Side-chain substitutions in a minibinder against carbon monoxide dehydrogenase

A proline in a tight loop between two strands marks this site on carbon monoxide dehydrogenase from Actinomycetota. Beside it lies a helical surface of mixed aliphatic and charged residues.

Target sequence: MEISTRFTILLPADEAYRFLLDLEQVAPCVPGGELGPAAADGTYPANVTVRLGPMRLGYSGSLWISEQDDSSRSAVLRAKANETGAQGSLEAAMTMKVTPNGEGSRVDVHTELSLAGRAAKLGRGIVDDVARRLVAEMAACLEQRLGDQGSGREAQAAAAPQISGIKLLLHVVAERLGRIGRKGDR

Starting 63-residue minibinder: SEFPLDLPFERPETVENLIRLYLDEGMREEAYAIAEKYRRAAERSGDPALAELYRVAMEVINQ

The predicted pose of the binder on its target:
Amino acid sequence: MEISTRFTILLPADEAYRFLLDLEQVAPCVPGGELGPAAADGTYPANVTVRLGPMRLGYSGSLWISEQDDSSRSAVLRAKANETGAQGSLEAAMTMKVTPNGEGSRVDVHTELSLAGRAAKLGRGIVDDVARRLVAEMAACLEQRLGDQGSGREAQAAAAPQISGIKLLLHVVAERLGRIGRKGDR
Amino acid sequence: SEFPLDLPFERPETVENLIRLYLDEGMREEAYAIAEKYRRAAERSGDPALAELYRVAMEVINQ
């Protein structure tokens, strides 16, 4: 299945491109994701866990940059993983392209995703929602980290992005379920 | 570490697919719990969109 996502980043396009390809800097900002040390062949051990209510979908495998074109600021990241404790699998090809956008950059990501096992039953709607929220959380985390590095560690509420994001999301979910009708205005 | 999603979703098709997946995984009580959250939210708000999500969830559960 094909998924298109987009975010912005407050870096010039060349810097944004190099920053986003530094997978060790980006990985802490991927919700539910973990990246191990690079293997000798340049691949990274990687894990991701997504929780859909009471159901957990965990994947363990490899992530690598398969193609890179610095002149067009484009790259292809590939992932191949198996579902932890189950018979599922995941393969992804994520084509990133970085273009100037005002004082910063726009990042377009086109993902070709292949799922097998129970996650294949989710359908496009759920997969799109997971992808959009993952990218939005990652983008917010990257902006926080760039602000912290640029100004030192003086940020007031700069927290470990994954933990803060999870607690904030759980609070928003509880609030939303309790008050959806009064906020029926979207 | 994990990535929690906001549940329930706001689209009837998405709710249907999620509930069906829960049932396929033997998670029937959890499916009822999600449907109940939609029902309570609809009752508090009077929002017909939330009532529709509840109805869709219960149709799948009762198949």
């Amino acid at each position: 299945m094909e998924i298109s996502t987009r975010f912005t980043i407050l870096l010039p396009a060349d810097e944004a491109y190099r920053f986003l390809l530094d997978l060790e800097q980006v990985a802490p900002c991927v919700p539910g994701g973990e990246l191990g040390p690079a293997a000798a062949d340049g691949t990274y051990p990687a894990n991701v866990t997504v929780r859909l209510g009471p159901m957990r979908l965990g994947y363990s495998g490899s992530l690598w940059i398969s193609e890179q074109d610095d002149s067009s600021r484009s790259a292809v990241l590939r992932a191949k993983a198996n579902e932890t404790g189950a018979q599922g699998s995941l393969e992804a090809a994520m084509t990133m392209k970085v273009t100037p956008n005002g004082e910063g950059s726009r990042v377009d990501v086109h993902t070709e995703l292949s799922l097998a096992g129970r996650a294949a039953k989710l359908g496009r709607g759920i997969v799109d929602d997971v992808a959009r929220r993952l990218v939005a959380e990652m983008a917010a985390c990257l902006e926080q980290r760039l602000g912290d590095q640029g100004s030192g560690r003086e940020a007031q509420a700069a927290a470990a992005p994954q933990i803060s994001g999870i607690k904030l999301l759980l609070h928003v979910v509880a609030e939303r379920l309790g008050r959806i009708g009064r906020k029926g205005d979207r | 570490s994990e990535f929690p999603l906001d549940l329930p979703f706001e689209r009837p098709e998405t709710v249907e697919n999620l509930i069906r997946l829960y049932l396929d995984e033997g998670m029937r009580e959890e499916a009822y719990a999600i449907a109940e959250k939609y029902r309570r939210a609809a009752e508090r708000s009077g929002d017909p969109a939330l009532a529709e999500l509840y109805r869709v969830a219960m149709e799948v559960i009762n198949q």

All structures and binding effects described here were computed, and none was measured. Each variant was compared with the parent sequence, the best design up to that point, and its substitutions were carried forward only where stated.

(1) L21G with Y22F was predicted to be damaging. In the binder's first helix, Leu21 had rested against target Met55, Arg118, Lys121 and Leu122, while Tyr22 hydrogen-bonded to the backbone of target Leu52. The variant could not be placed reliably, perhaps because it lacked both the leucine side chain and the tyrosine hydroxyl.

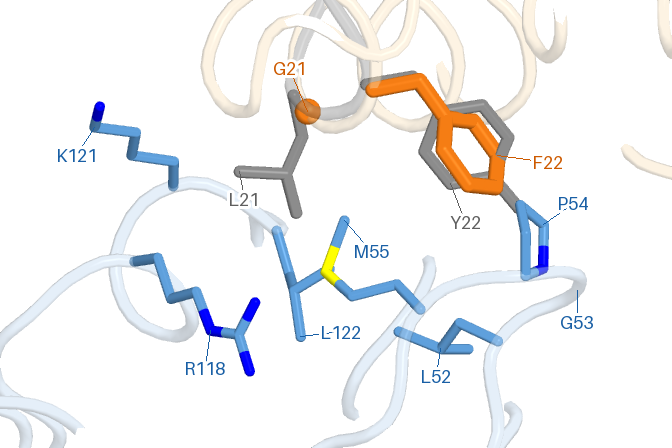
L21G and Y22F laid onto the earlier pose near target Leu52, Met55 and Leu122, with old side chains gray, new ones orange and target residues blue. Throughout, dashed lines are the polar contacts of just the one model drawn; a bond that most other predictions lack is treated as absent in the text.

(2) E2Q with L7Y, both in the binder's N-terminal loop, was predicted to be tolerated. Neutral Gln2 gave up salt bridges to target Arg51 and Arg56, and Tyr7 moved from target Leu52 to Arg133 and Val173. The new packing may have offset the losses.

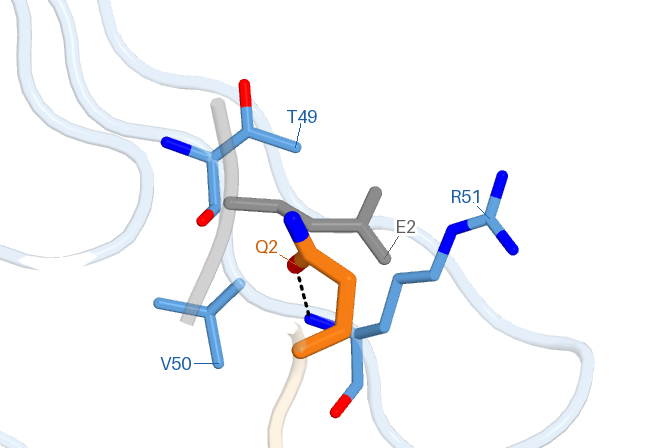
E2Q near target Thr49 and Arg51, with the old binder laid onto the new pose.

(3) R44T left predicted binding essentially unchanged. Arg44, in the binder's second helix, had hydrogen-bonded to the backbone of target Leu177. Threonine made no lasting contact, so that bond appeared dispensable.

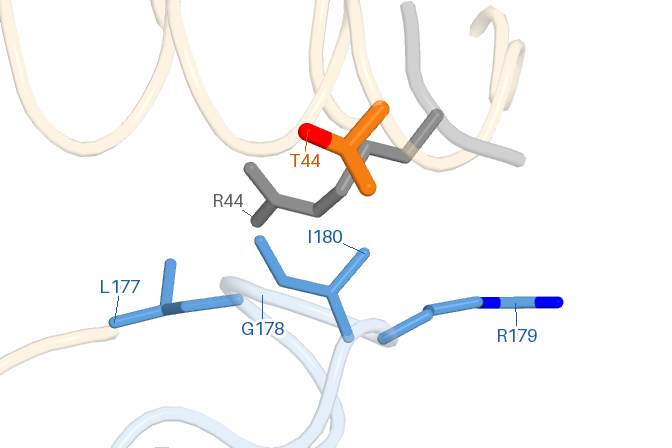
R44T near target Leu177 and Gly178.

(4) L7M, L21I and S45T were together computed to be neutral. The pose shifted, Met7 left target Leu52, and binder Phe9 made contact there instead. Ile21 retained target Met55, Lys121 and Leu122 but not Arg118. Binder position 45 remained outside the interface.

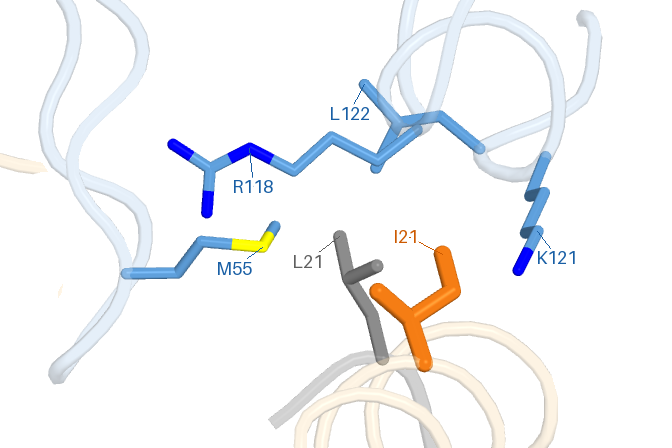
L21I among target Met55, Arg118, Lys121 and Leu122.

(5) T14D was predicted to be strongly advantageous, and the variant became the parent sequence. In the first helix, Thr14 had touched target Ile126, whereas Asp14 also reached Gly125. This hardly explained so large a gain, especially as binder Arg11 lost its salt bridge to target Asp129. Later models showed Asp14 hydrogen-bonding to the Ile126 backbone, a possible contribution.

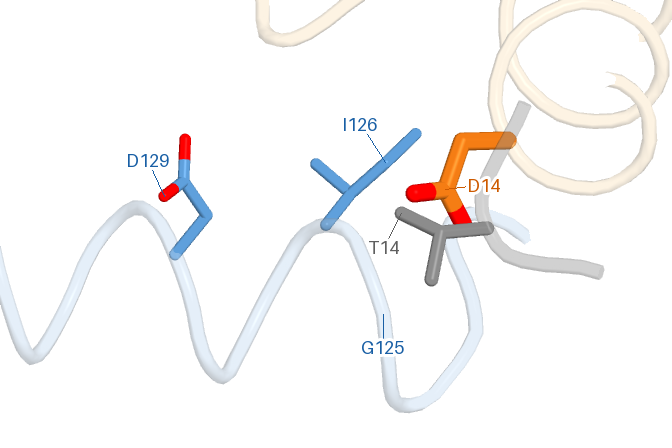
T14D beside target Gly125, Ile126 and Asp129.

(6) P4E had no appreciable predicted effect. The binder's loop proline had only grazed target Arg51, and glutamate lay against it in a shifted pose. Bringing these opposite charges together was apparently insufficient.

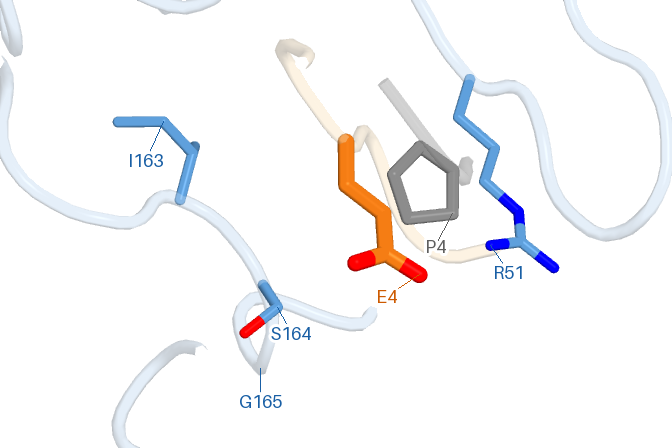
P4E beside target Arg51.

(7) F3W with P4E was computed to be favorable, and both were retained. Trp3 kept the phenylalanine's contacts with target Pro31, Val50, Arg133, Leu134 and Glu137, reached Val130, and added a hydrogen bond to Glu137. Glu4 again met target Arg51 as the pose shifted. Since P4E alone had been neutral, the larger indole ring and its NH donor probably supplied the gain.

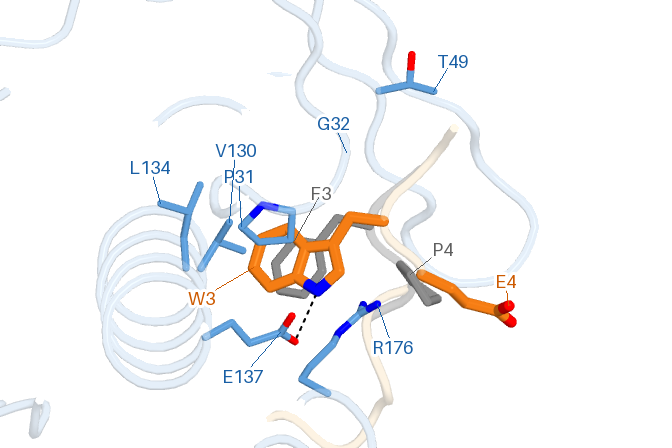
F3W and P4E, with target Pro31, Val130, Leu134 and Glu137.

(8) L5I, P8I and Y32R were expected to help as a group and entered the parent sequence. Ile5 preserved packing against target Val50, Leu52 and Val130 but lost Arg133, which binder Phe9 now touched. Ile8, like the proline, bonded to Arg133 through its backbone. Binder Arg32, in the second helix, stayed clear of the target. These contacts did not reveal which substitution mattered.

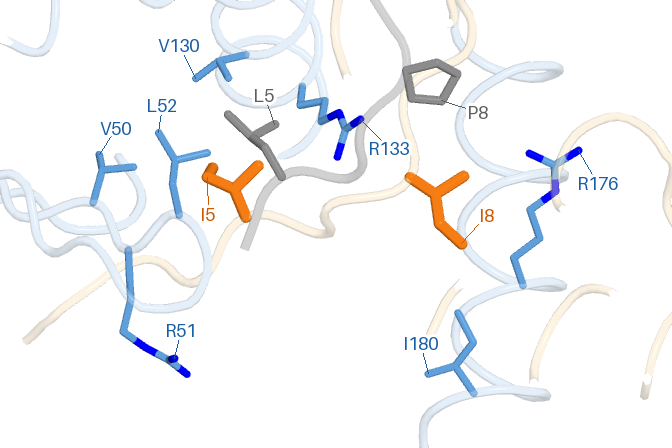
L5I and P8I near target Val50, Leu52, Val130 and Arg133.

(9) For E2D with L7I, the predicted effect was negative. Asp2 kept the salt bridge to target Arg56 but lost that to Arg51, while Ile7 touched target Leu52 as leucine had. The shorter acid may have been the cost, although variant 2 had tolerated losing both bridges.

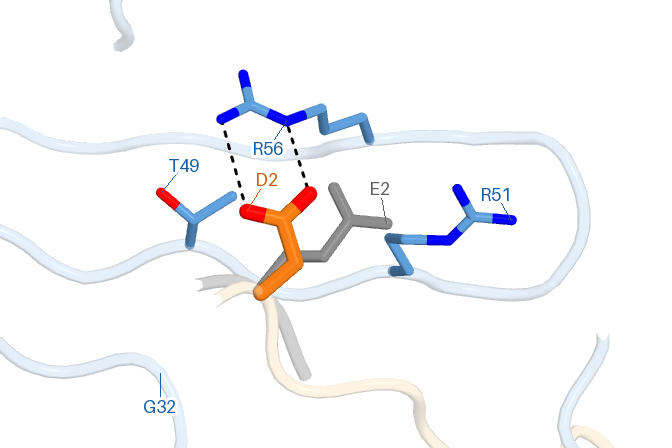
E2D near target Thr49, Arg51 and Arg56.

(10) The variant carrying F9Y, E10Q and D14W was predicted to bind more weakly. Phe9, in the binder's loop, had lain against target Ile126, Asp129 and Arg133, but Tyr9 made no persistent contact. Gln10 lost a marginal contact with Asp129. Trp14 covered target Gly125, Ile126 and Asp129, and removing the like-charge pairing with Asp129 did not rescue the combination.

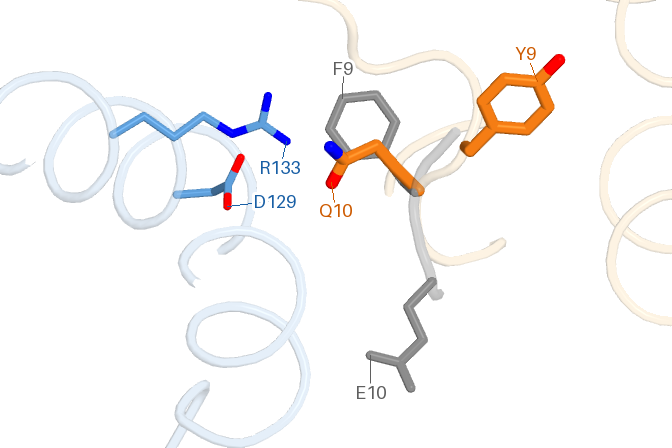
F9Y and E10Q near target Asp129 and Arg133, with the old binder laid onto the new pose.

(11) L7I with E10R was predicted to be advantageous, and both were carried forward. Ile7 extended from target Leu52 to Gly53, and binder Phe9 gained target Leu52 and Val130. Arg10 had no stable partner, but it replaced a negative charge near target Asp129. Tighter packing or reduced repulsion could explain the gain, and L7I had not sufficed in variant 9.

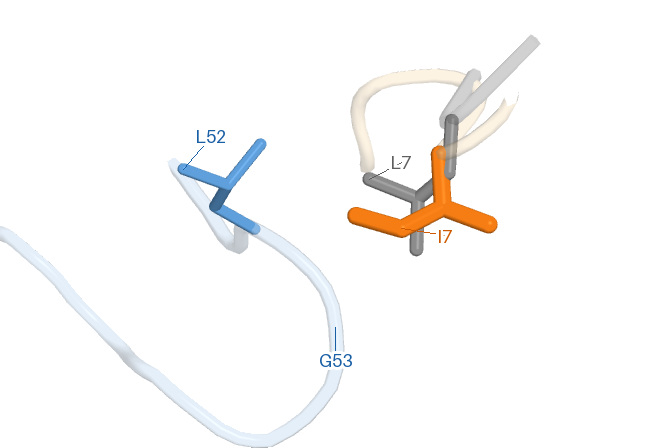
L7I against target Leu52 and Gly53.

(12) W3F, F9P and R44D were jointly computed to be unfavorable. Phe3 surrendered target Val130 and the hydrogen bond to Glu137, and Pro9 retained only target Ile126 from the broad patch under Phe9. Binder position 44 made no contact either way, which pointed to the smaller loop side chains.

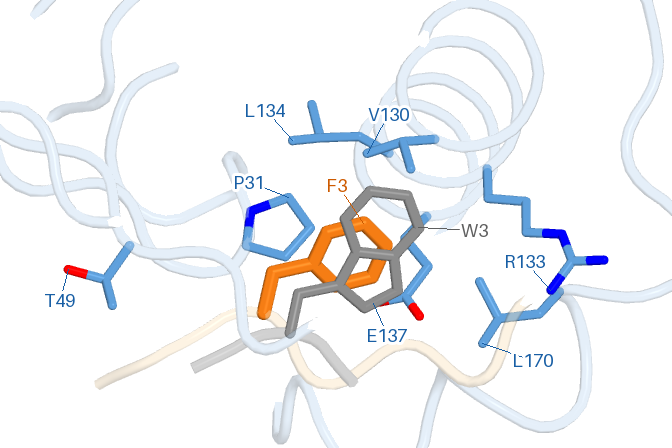
W3F among target Pro31, Val130, Leu134 and Glu137.

(13) D14M, E25W and R44Y were expected to hurt considerably. Met14 still touched target Gly125 and Ile126 but lacked the hydrogen bond to the Ile126 backbone. Trp25, in the first helix, replaced a salt bridge to target Arg118 with packing alone, and Tyr44 made no contact. Nonpolar bulk seemed a poor replacement for these polar interactions.

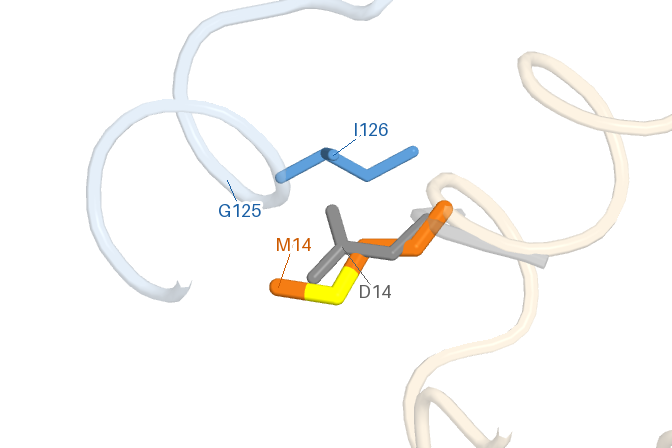
D14M beside target Gly125 and Ile126.

(14) With I7L and F9Y, the predicted effect was strongly negative. Leu7 lost target Gly53, while Tyr9 withdrew from target Leu52, Ile126, Val130 and Arg133 and merely brushed Asp129. Tyrosine had also disengaged in variant 10, suggesting that its hydroxyl was poorly accommodated on this largely nonpolar patch.

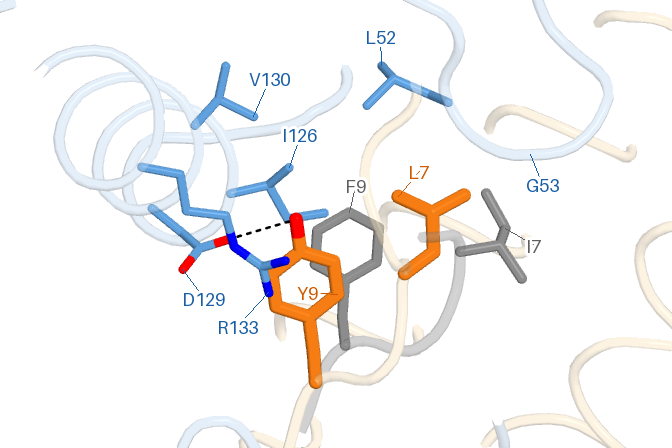
F9Y and I7L near target Leu52, Gly53, Ile126 and Val130.

(15) D6W, D14V and N17M were predicted to be severely damaging. Binder Asp6 had bonded through its backbone to target Arg133, while Asp14 and Asn17 bonded to the backbones of target Ile126 and Leu122. With all these side chains made hydrophobic, no dependable pose emerged, and the cause could not be localized.

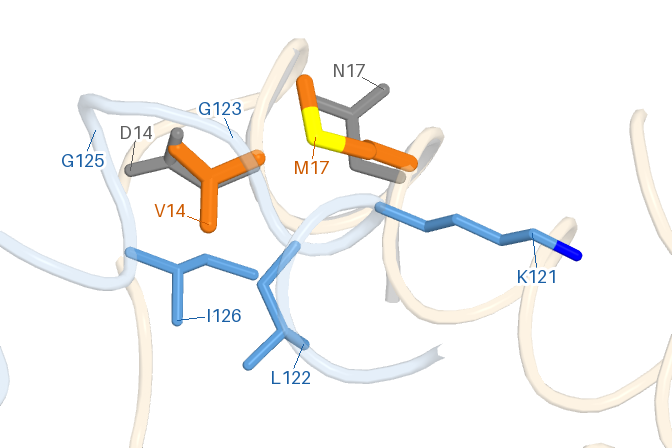
N17M and D14V laid onto the earlier pose near target Leu122, Gly125 and Ile126.

(16) R11K was predicted to be tolerated. The binder's loop arginine had only skimmed target Gly125, and lysine kept the charge without a steady contact, consistent with a peripheral position.

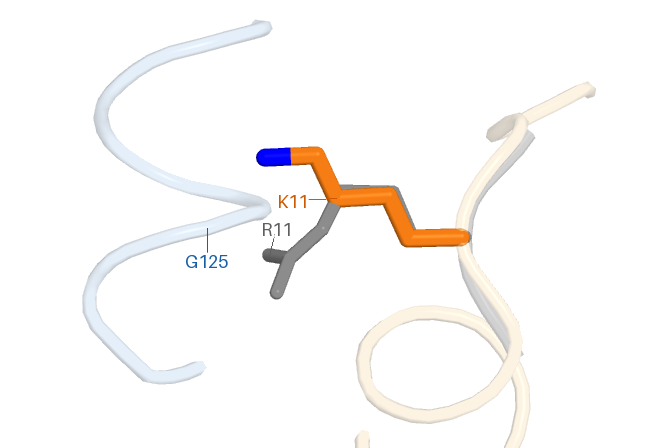
R11K near target Gly125.

(17) The combination of R11H, D14E and Y22L was computed to be highly unfavorable. His11 stayed off the target. Glu14 preserved the bond to the target's Ile126 backbone but placed its charge near Asp129, as Asp14 sometimes had. Leu22 still touched target Pro54 and Met55 but lost the hydrogen bond to Leu52. Backbone bonds from binder Asp6 and Ile8 to target Arg133 also disappeared, so several losses may have contributed.

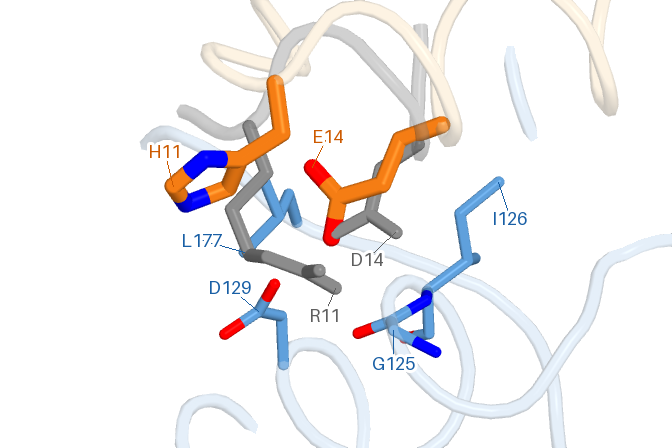
D14E and R11H near target Gly125, Ile126 and Asp129.

(18) The F9D and L21W variant was predicted to bind much more weakly. Asp9 traded the aromatic ring's extensive packing for a salt bridge to target Arg133. Trp21 added target Leu52, Leu57 and a hydrogen bond to the Arg118 backbone, yet the binder loop again lost its backbone bonds to Arg133. The new contacts apparently could not compensate.

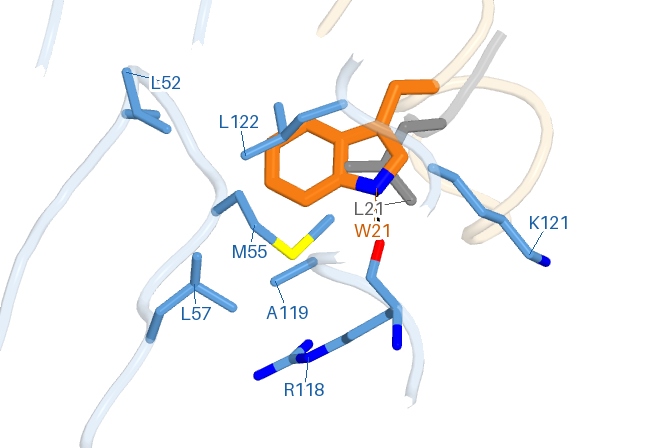
L21W among target Leu52, Met55, Leu57, Arg118 and Leu122.

The best design was variant 11, which carried F3W, P4E, L5I, L7I, P8I, E10R, T14D and Y32R. It had a confidently modelled interface and was predicted to bind much more tightly than the starting design.

Final sequence: SEWEIDIIFRRPEDVENLIRLYLDEGMREEARAIAEKYRRAAERSGDPALAELYRVAMEVINQ

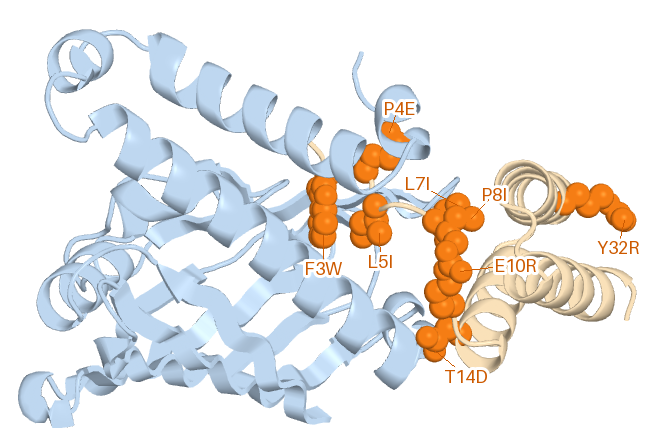
The final complex, with the target pale blue, the binder pale orange and side chains that differ from the start as orange spheres.

The predictions favored a binder loop whose backbone paired with target Thr49 and Arg51, with tryptophan at position 3 reaching Glu137 and phenylalanine at 9 covering Leu52, Ile126 and Val130. Aliphatic residues at binder positions 5 and 7 completed this packing, and glutamates at 2 and 4 faced the target's strand arginines. In the binder's first helix, aspartate at 14, against target Gly125 and Ile126, was the best-supported single choice. Leucine or isoleucine suited position 21 beside target Met55 and Leu122, while Tyr22, Asn17 and Glu25 supplied polar bonds. Binder positions 11 and 44 appeared permissive.

The predictions argued against replacing binder Phe9, Asp14 or Tyr22, even conservatively, and against exchanging the helix's polar contacts for hydrophobic bulk. Those cautions rested on combined substitutions, so the cost of each remained an inference.